User: My target is a SWIM zinc finger family protein from Desulfurococcus sp.: MDVKDTRLKLEEDASRGVEARSVLPLVYEHRFVRLKTPGDRDIWVYMGPRSDYVVIPGTYCSCMDFSVRVVSRSSYPYCKHLLGLEVALRRNLYRNLEVGESDAVGIVREILSQGFSRTLRRLLK

The starting design is a 68-residue minibinder: NRLKRLMRNLKQMMRVLRKYEKENKKNGDDDDDEEEEEEEEARREFGKYMYELLRELMREELEAELEQ

Here is the predicted structure of the unmutated complex.
Amino acid sequence: MDVKDTRLKLEEDASRGVEARSVLPLVYEHRFVRLKTPGDRDIWVYMGPRSDYVVIPGTYCSCMDFSVRVVSRSSYPYCKHLLGLEVALRRNLYRNLEVGESDAVGIVREILSQGFSRTLRRLLK
Amino acid sequence: NRLKRLMRNLKQMMRVLRKYEKENKKNGDDDDDEEEEEEEEARREFGKYMYELLRELMREELEAELEQ
Repeated sequence: MDVKDTRLKLEEDASRGVEARSVLPLVYEHRFVRLKTPGDRDIWVYMGPRSDYVVIPGTYCSCMDFSVRVVSRSSYPYCKHLLGLEVALRRNLYRNLEVGESDAVGIVREILSQGFSRTLRRLLK
Repeated sequence: NRLKRLMRNLKQMMRVLRKYEKENKKNGDDDDDEEEEEEEEARREFGKYMYELLRELMREELEAELEQ
């Protein structure tokens, strides 16, 4: 399945129906955070109870399901965090955090190296 | 440990972004309307931003190792 077909499937499933409903708990809990960086570029993060993930809309998630089931095995077109972010975007149900470039880089480094960002939690208090 | 995990995740993200770039070039003739063309351009610009960010993270980690 190519990139266009995967994005179309994701957009369709995010519109409504069983798949969109399955991720609504994540969305209504406001687990998605938009890091607003200088230069009007956004970085998206999913905040879970034990783990955080960097999410690129329609493209990538740093979670294990994406790595194993989407990339390696090709058994799913996307992970639930990609679907959840698509739903959150459509409904404007995400938190916004303005960050300096240094904090944005630090948050991404913490997530990709440790799976959890203490910096993000400190800034959101 | 943390550095190995970071490098693994960076390489995977770059591989995924490169795949998306390559497949977009292959399907350059788009039958969709102009509004979908604008969304695809926005996705391309975001991908380039993320790719540049990842290169900066990799450079910073390499410099930190060399500082010793």

How does it sit?

Model: All structures and binding outcomes here are computational estimates, with nothing measured. The binder uses two helices. Along the first, Leu6 and Asn9 meet target Leu112, while Met13, Val16, Leu17 and Tyr20 cover a patch around target Ile56, Thr59 and Tyr60. The second lays leucines against target Val105, and its glutamates form salt bridges with target Arg7 and Arg109.

User: What does R2P+M13R+E60T do?

Model: It is predicted to weaken binding. Originally, binder Arg2 rests on target Gln114, Met13 on Ile56, Tyr60 and Leu112, and Glu60 pairs with Arg109. The mutant has no reliable pose, but a helical proline, a charge in a hydrophobic patch or a missing salt bridge could each hurt.

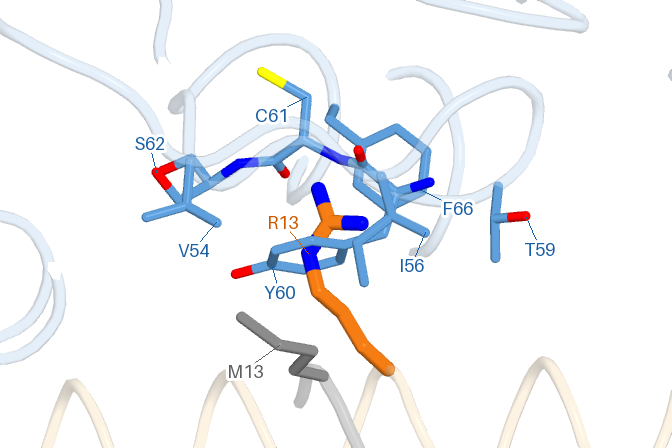
M13R overlaid on the earlier pose, with the old side chain gray, the new orange, and target residues including Ile56 and Tyr60 blue. Each close-up shows one of several predicted models, with close polar atoms joined by dashes; the text follows the consensus of the predictions, so the two can differ.

User: And E40V?

Model: The predicted effect is negative. Valine cannot keep binder Glu40's salt bridge to target Arg7, a plausible cause, though the mutant's placement is uncertain.

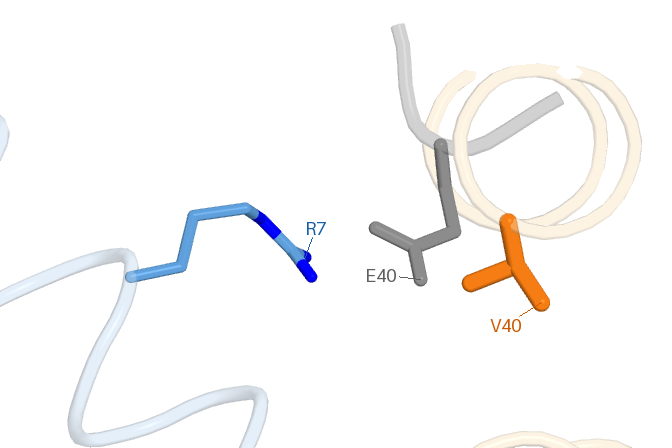
E40V beside target Arg7.

User: What about N9R?

Model: Binding is predicted to weaken. Binder Asn9 hydrogen-bonds to the backbone of target Leu112. Arginine may be too long to do so, but no dependable pose confirms that.

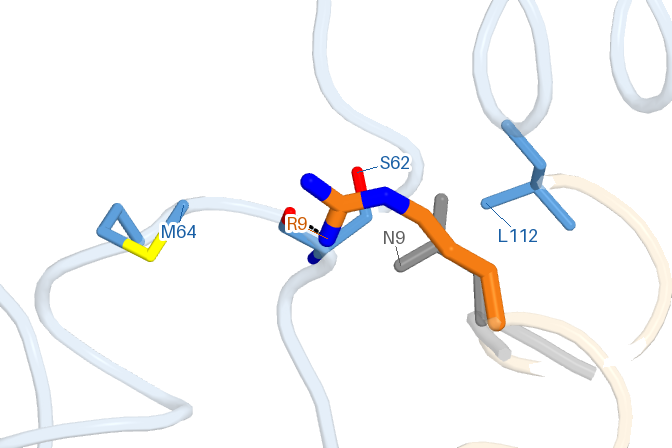
N9R with target Ser62, Met64 and Leu112.

User: How does N27E+R43I+Y49F fare?

Model: This mutant is predicted to weaken binding. In the starting design, binder Asn27 hydrogen-bonds to target Asp2, while Arg43 and Tyr49 lie against target Arg7 and Arg41 respectively. The new contacts are unresolved, and no single edit can be blamed.

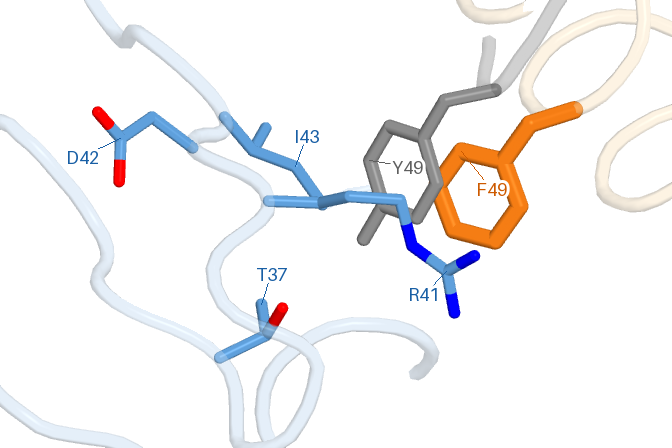
Y49F near target Arg41 and Ile43.

User: What happens with M13A+E39Q+Y49F?

Model: It is predicted to strengthen binding greatly and becomes the running best. Binder Ala13 keeps only target Tyr60 of methionine's partners, and binder Leu10 now reaches target Leu112. Binder Glu39 sat near the like-charged target Glu11, whereas neutral Gln39 touches target Pro57 and hydrogen-bonds to Glu86. Without its hydroxyl, the ring at binder position 49 shifts from target Arg41 to hydrophobic Ile43, Ala104 and Val105. Less crowding, less repulsion and better burial may all contribute.

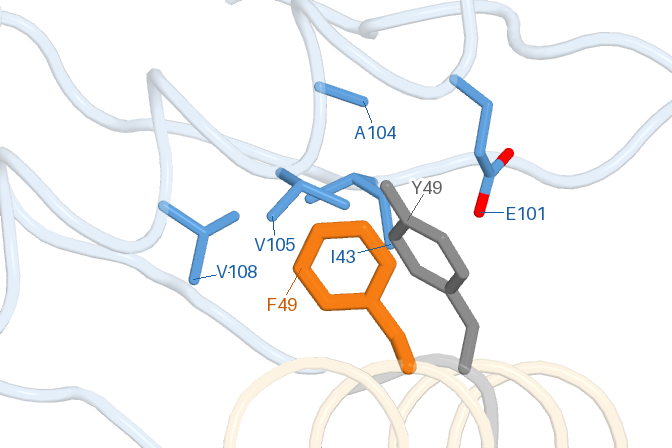
Y49F near target Ile43, Ala104 and Val105, with the old binder overlaid on the new pose.

User: And F46M on top of that?

Model: The predicted effect is strongly positive, so it joins the previous three edits in the running best. Binder Phe46 lay against target Val54 and Ile56, while Met46 meets Pro57. A flexible hydrophobic chain may fit here more easily than a rigid ring, though the contacts hardly explain so large a gain.

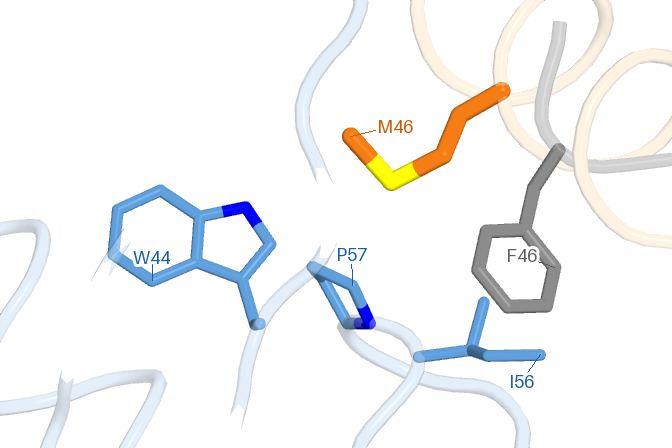
F46M near target Trp44, Ile56 and Pro57, with the old binder overlaid on the new pose.

User: What does R2L+Q12F+N27E do?

Model: Predicted binding is far weaker than for the running best. The edits replace binder Arg2, which touches target Gln114, Gln12, which hydrogen-bonds to target Ser67, and Asn27, which grazes target Lys4. No trustworthy pose shows what takes over.

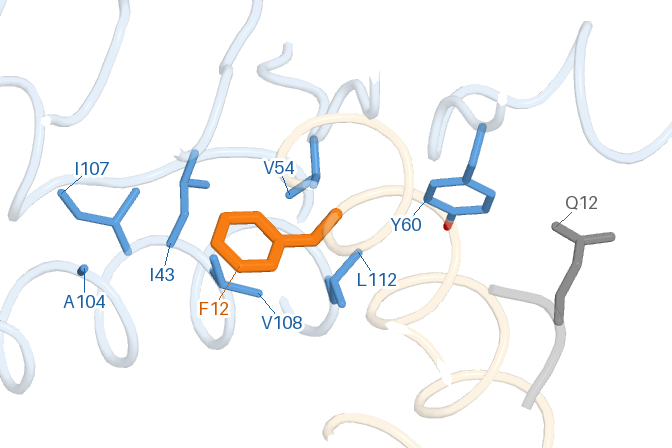
Q12F overlaid on the earlier pose, with target residues including Tyr60, Val108 and Leu112.

User: How about V16H+N27E+D31G?

Model: It is predicted to weaken binding sharply. Binder His16 keeps valine's partners, target Thr59 and Phe66, position 27 still skims target Lys4, and position 31 has no lasting contact either way. However, binder Gln12 loses its hydrogen bond to target Ser67, and binder Glu23 approaches the like-charged target Asp2. The larger, more polar histidine may displace the helix, or glycine may loosen the loop.

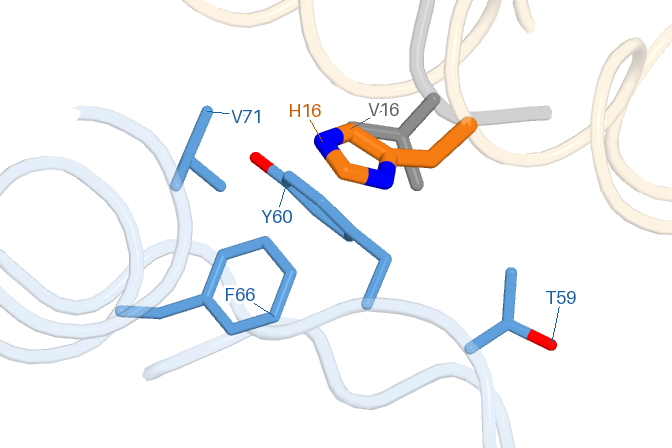
V16H among target Thr59, Tyr60, Phe66 and Val71.

User: And R2L+Y20A+E23Q?

Model: The predicted effect is strongly negative, with no clear placement. Besides changing binder Arg2, the mutant removes the Tyr20 ring from target Val3 and Thr59 and alters Glu23, which hydrogen-bonds to the backbone of target Val3. Alanine could leave a gap, but its share is unknown.

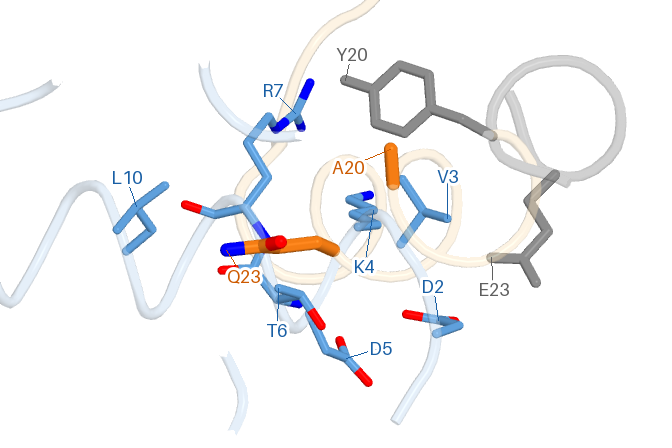
Y20A+E23Q overlaid on the earlier pose, near target Asp2, Val3 and Arg7.

User: What about L6F?

Model: Binding is predicted to weaken greatly. Binder Phe6 keeps leucine's contacts with target Leu112 and Ser113 and adds Arg109, with further packing gained elsewhere. These contacts do not explain the result, although the ring may be too bulky for the site.

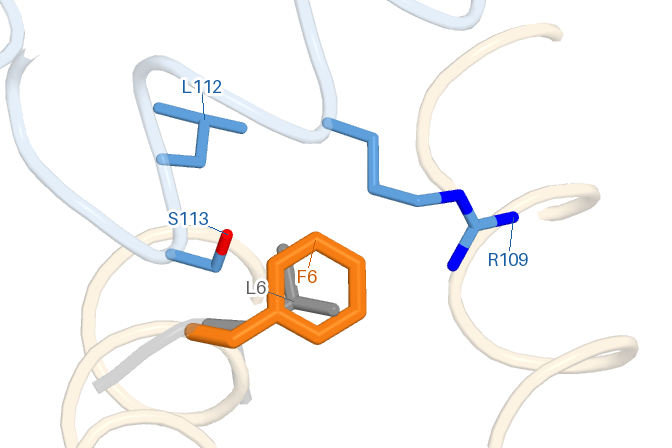
L6F against target Arg109, Leu112 and Ser113.

User: How does R2L+N27E+E35A come out?

Model: It has a large negative predicted effect and cannot be placed reliably. Binder Glu35 has no regular target partner and Asn27 only brushes target Lys4, so suspicion falls on losing Arg2 beside target Gln114.

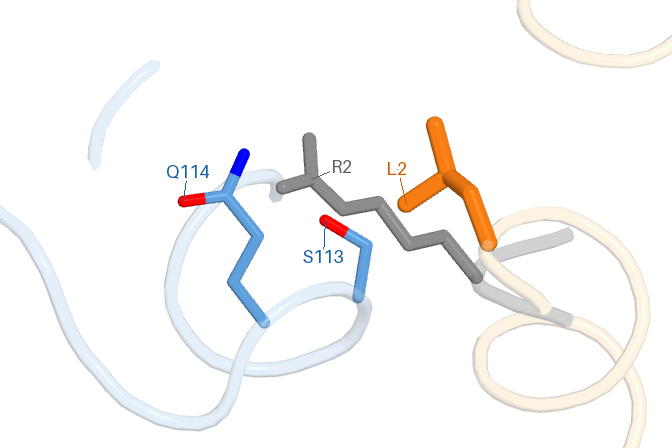
R2L beside target Ser113 and Gln114.

User: And Q12F alone?

Model: It is predicted to weaken binding severely. Phenylalanine cannot reproduce binder Gln12's hydrogen bond to target Ser67. The new pose is uncertain, but this suggests the serine needs a polar partner.

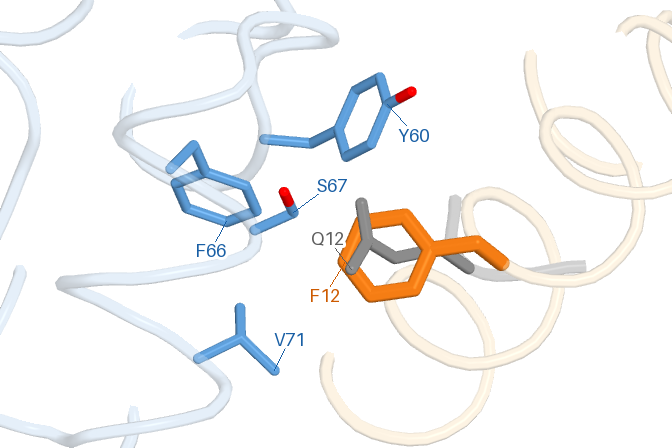
Q12F with target Tyr60, Phe66, Ser67 and Val71.

User: What does E40Q+F49K+M50W do?

Model: Its predicted effect is negative. Binder Gln40 loses the salt bridge to target Arg7. Binder Lys49 trades packing against target Arg41 and Ile43 for a hydrogen bond to the backbone of Asp40. Binder Trp50 keeps target Ile43 and Ile56 and adds Val54, while binder Leu53 leaves target Val105. The losses seem to outweigh the gains, which also include a salt bridge from binder Asp30 to target Lys4.

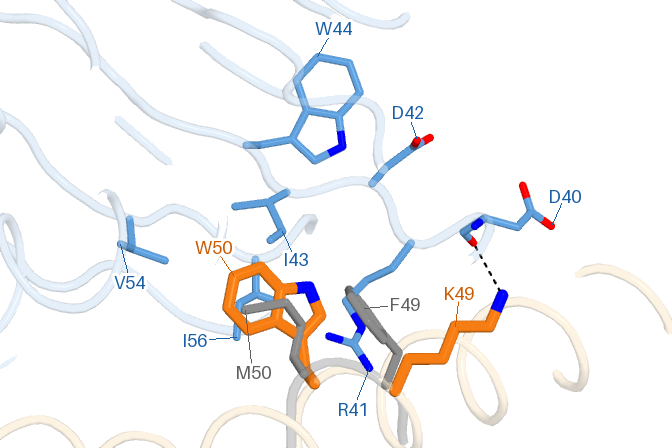
F49K+M50W with target Asp40, Arg41, Ile43, Val54 and Ile56.

User: What about R2L by itself?

Model: Predicted binding weakens greatly, and no convincing pose emerges. Binder Arg2 lies against target Gln114, a polar neighbour that may suit arginine better than leucine. This edit could be enough to explain the earlier mutants containing it.

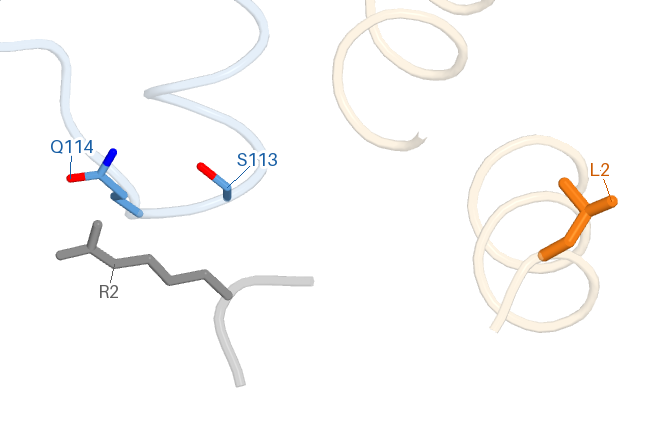
R2L overlaid on the earlier pose, beside target Ser113 and Gln114.

User: And L6S+L10Q+L57K?

Model: The predicted effect is strongly negative. Binder Leu6 and Leu10 cover target Leu112, and binder Leu57 leans on target Arg109. The mutant's pose is unresolved, but polar replacements probably give up that hydrophobic cover, and lysine could repel the arginine.

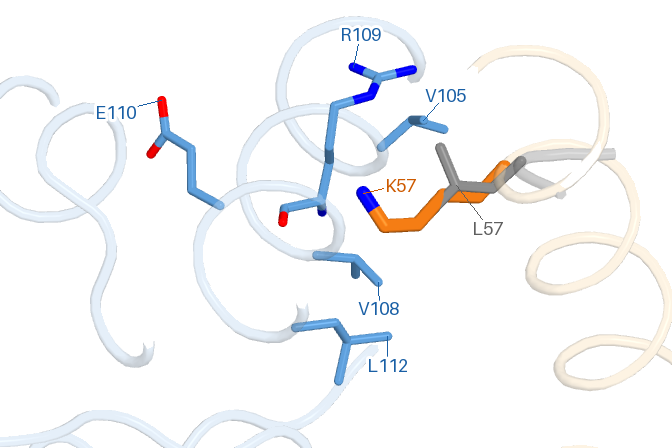
L57K overlaid on the earlier pose, near target Val105, Arg109 and Leu112.

User: How does N27E do alone?

Model: Predicted binding is essentially unchanged, so the edit is not kept. Binder Asn27 hardly reaches target Lys4, whereas Glu27 forms a salt bridge with it. Such a pair may be worth little on a loop, where water can compete. It also suggests N27E was not the main problem in the earlier combinations.

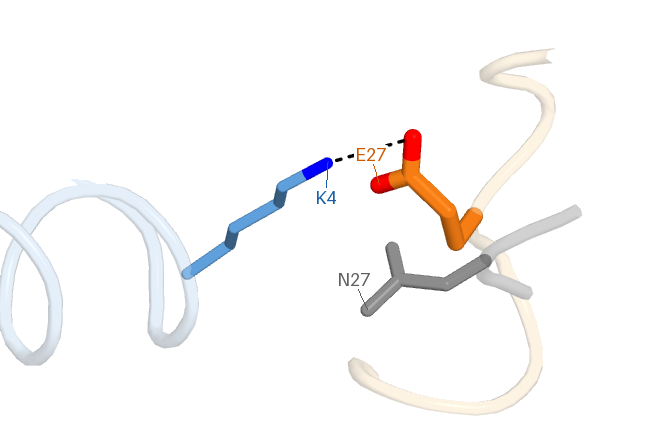
N27E beside target Lys4.

User: What happens with R2E+V16I+Y20E?

Model: It is predicted to weaken binding greatly, with no dependable pose. The binder reverses a charge beside target Gln114, adds bulk against Thr59 and Phe66, and swaps the ring on target Val3 and Thr59 for an acid. Any of these could contribute.

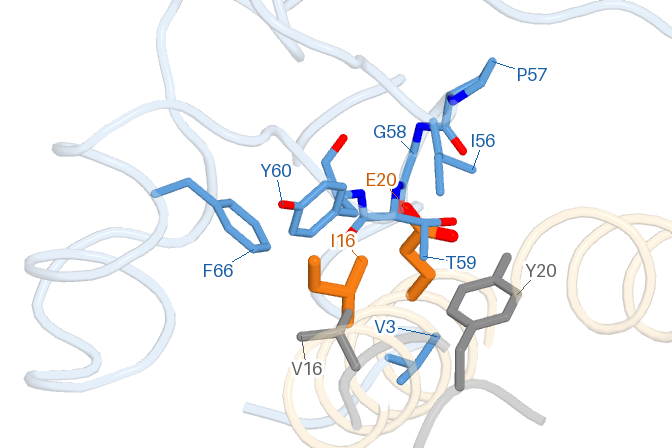
V16I+Y20E overlaid on the earlier pose, near target Val3, Thr59 and Phe66.

User: Which design is best overall?

Model: The one carrying M13A+E39Q+F46M+Y49F, predicted to bind far more strongly than the start: NRLKRLMRNLKQAMRVLRKYEKENKKNGDDDDDEEEEEQEEARREMGKFMYELLRELMREELEAELEQ

Its interface is modelled with confidence. Here binder Phe49 rests on target Arg41 and Ile43, and binder Gln39 is no longer a steady contact. Binder Arg43 forms salt bridges with target Glu11 and Glu86, though it stays near the like-charged Arg7.

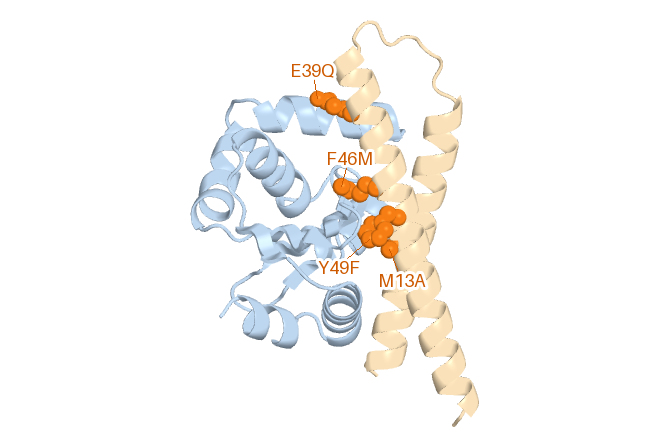
The final complex, with the target pale blue, the binder pale orange and side chains that differ from the start as orange spheres.

User: So what does this target want from a binder?

Model: The predictions favor moderately sized hydrophobic side chains bordered by specific polar contacts. On the binder's first helix, that means Leu6 and Leu10 at target Leu112, Val16 at Thr59 and Phe66, and Tyr20 at Val3. Single edits support keeping binder Arg2 by target Gln114, Asn9 at the Leu112 backbone and Gln12 at Ser67.

On the second helix, they favor flexible Met46 at target Pro57 and acidic Glu40 opposite target Arg7. Small Ala13, neutral Gln39 and nonpolar Phe49 are supported only as a group. The model also retains binder Met50 at target Ile43 and Ile56, and Glu60 and Glu61 at target Arg109, though no edit tests them individually.

The predictions argue against phenylalanine at binder positions 6, 12 and 46, and against removing the polar anchors. Extra contacts alone do not ensure stronger predicted binding.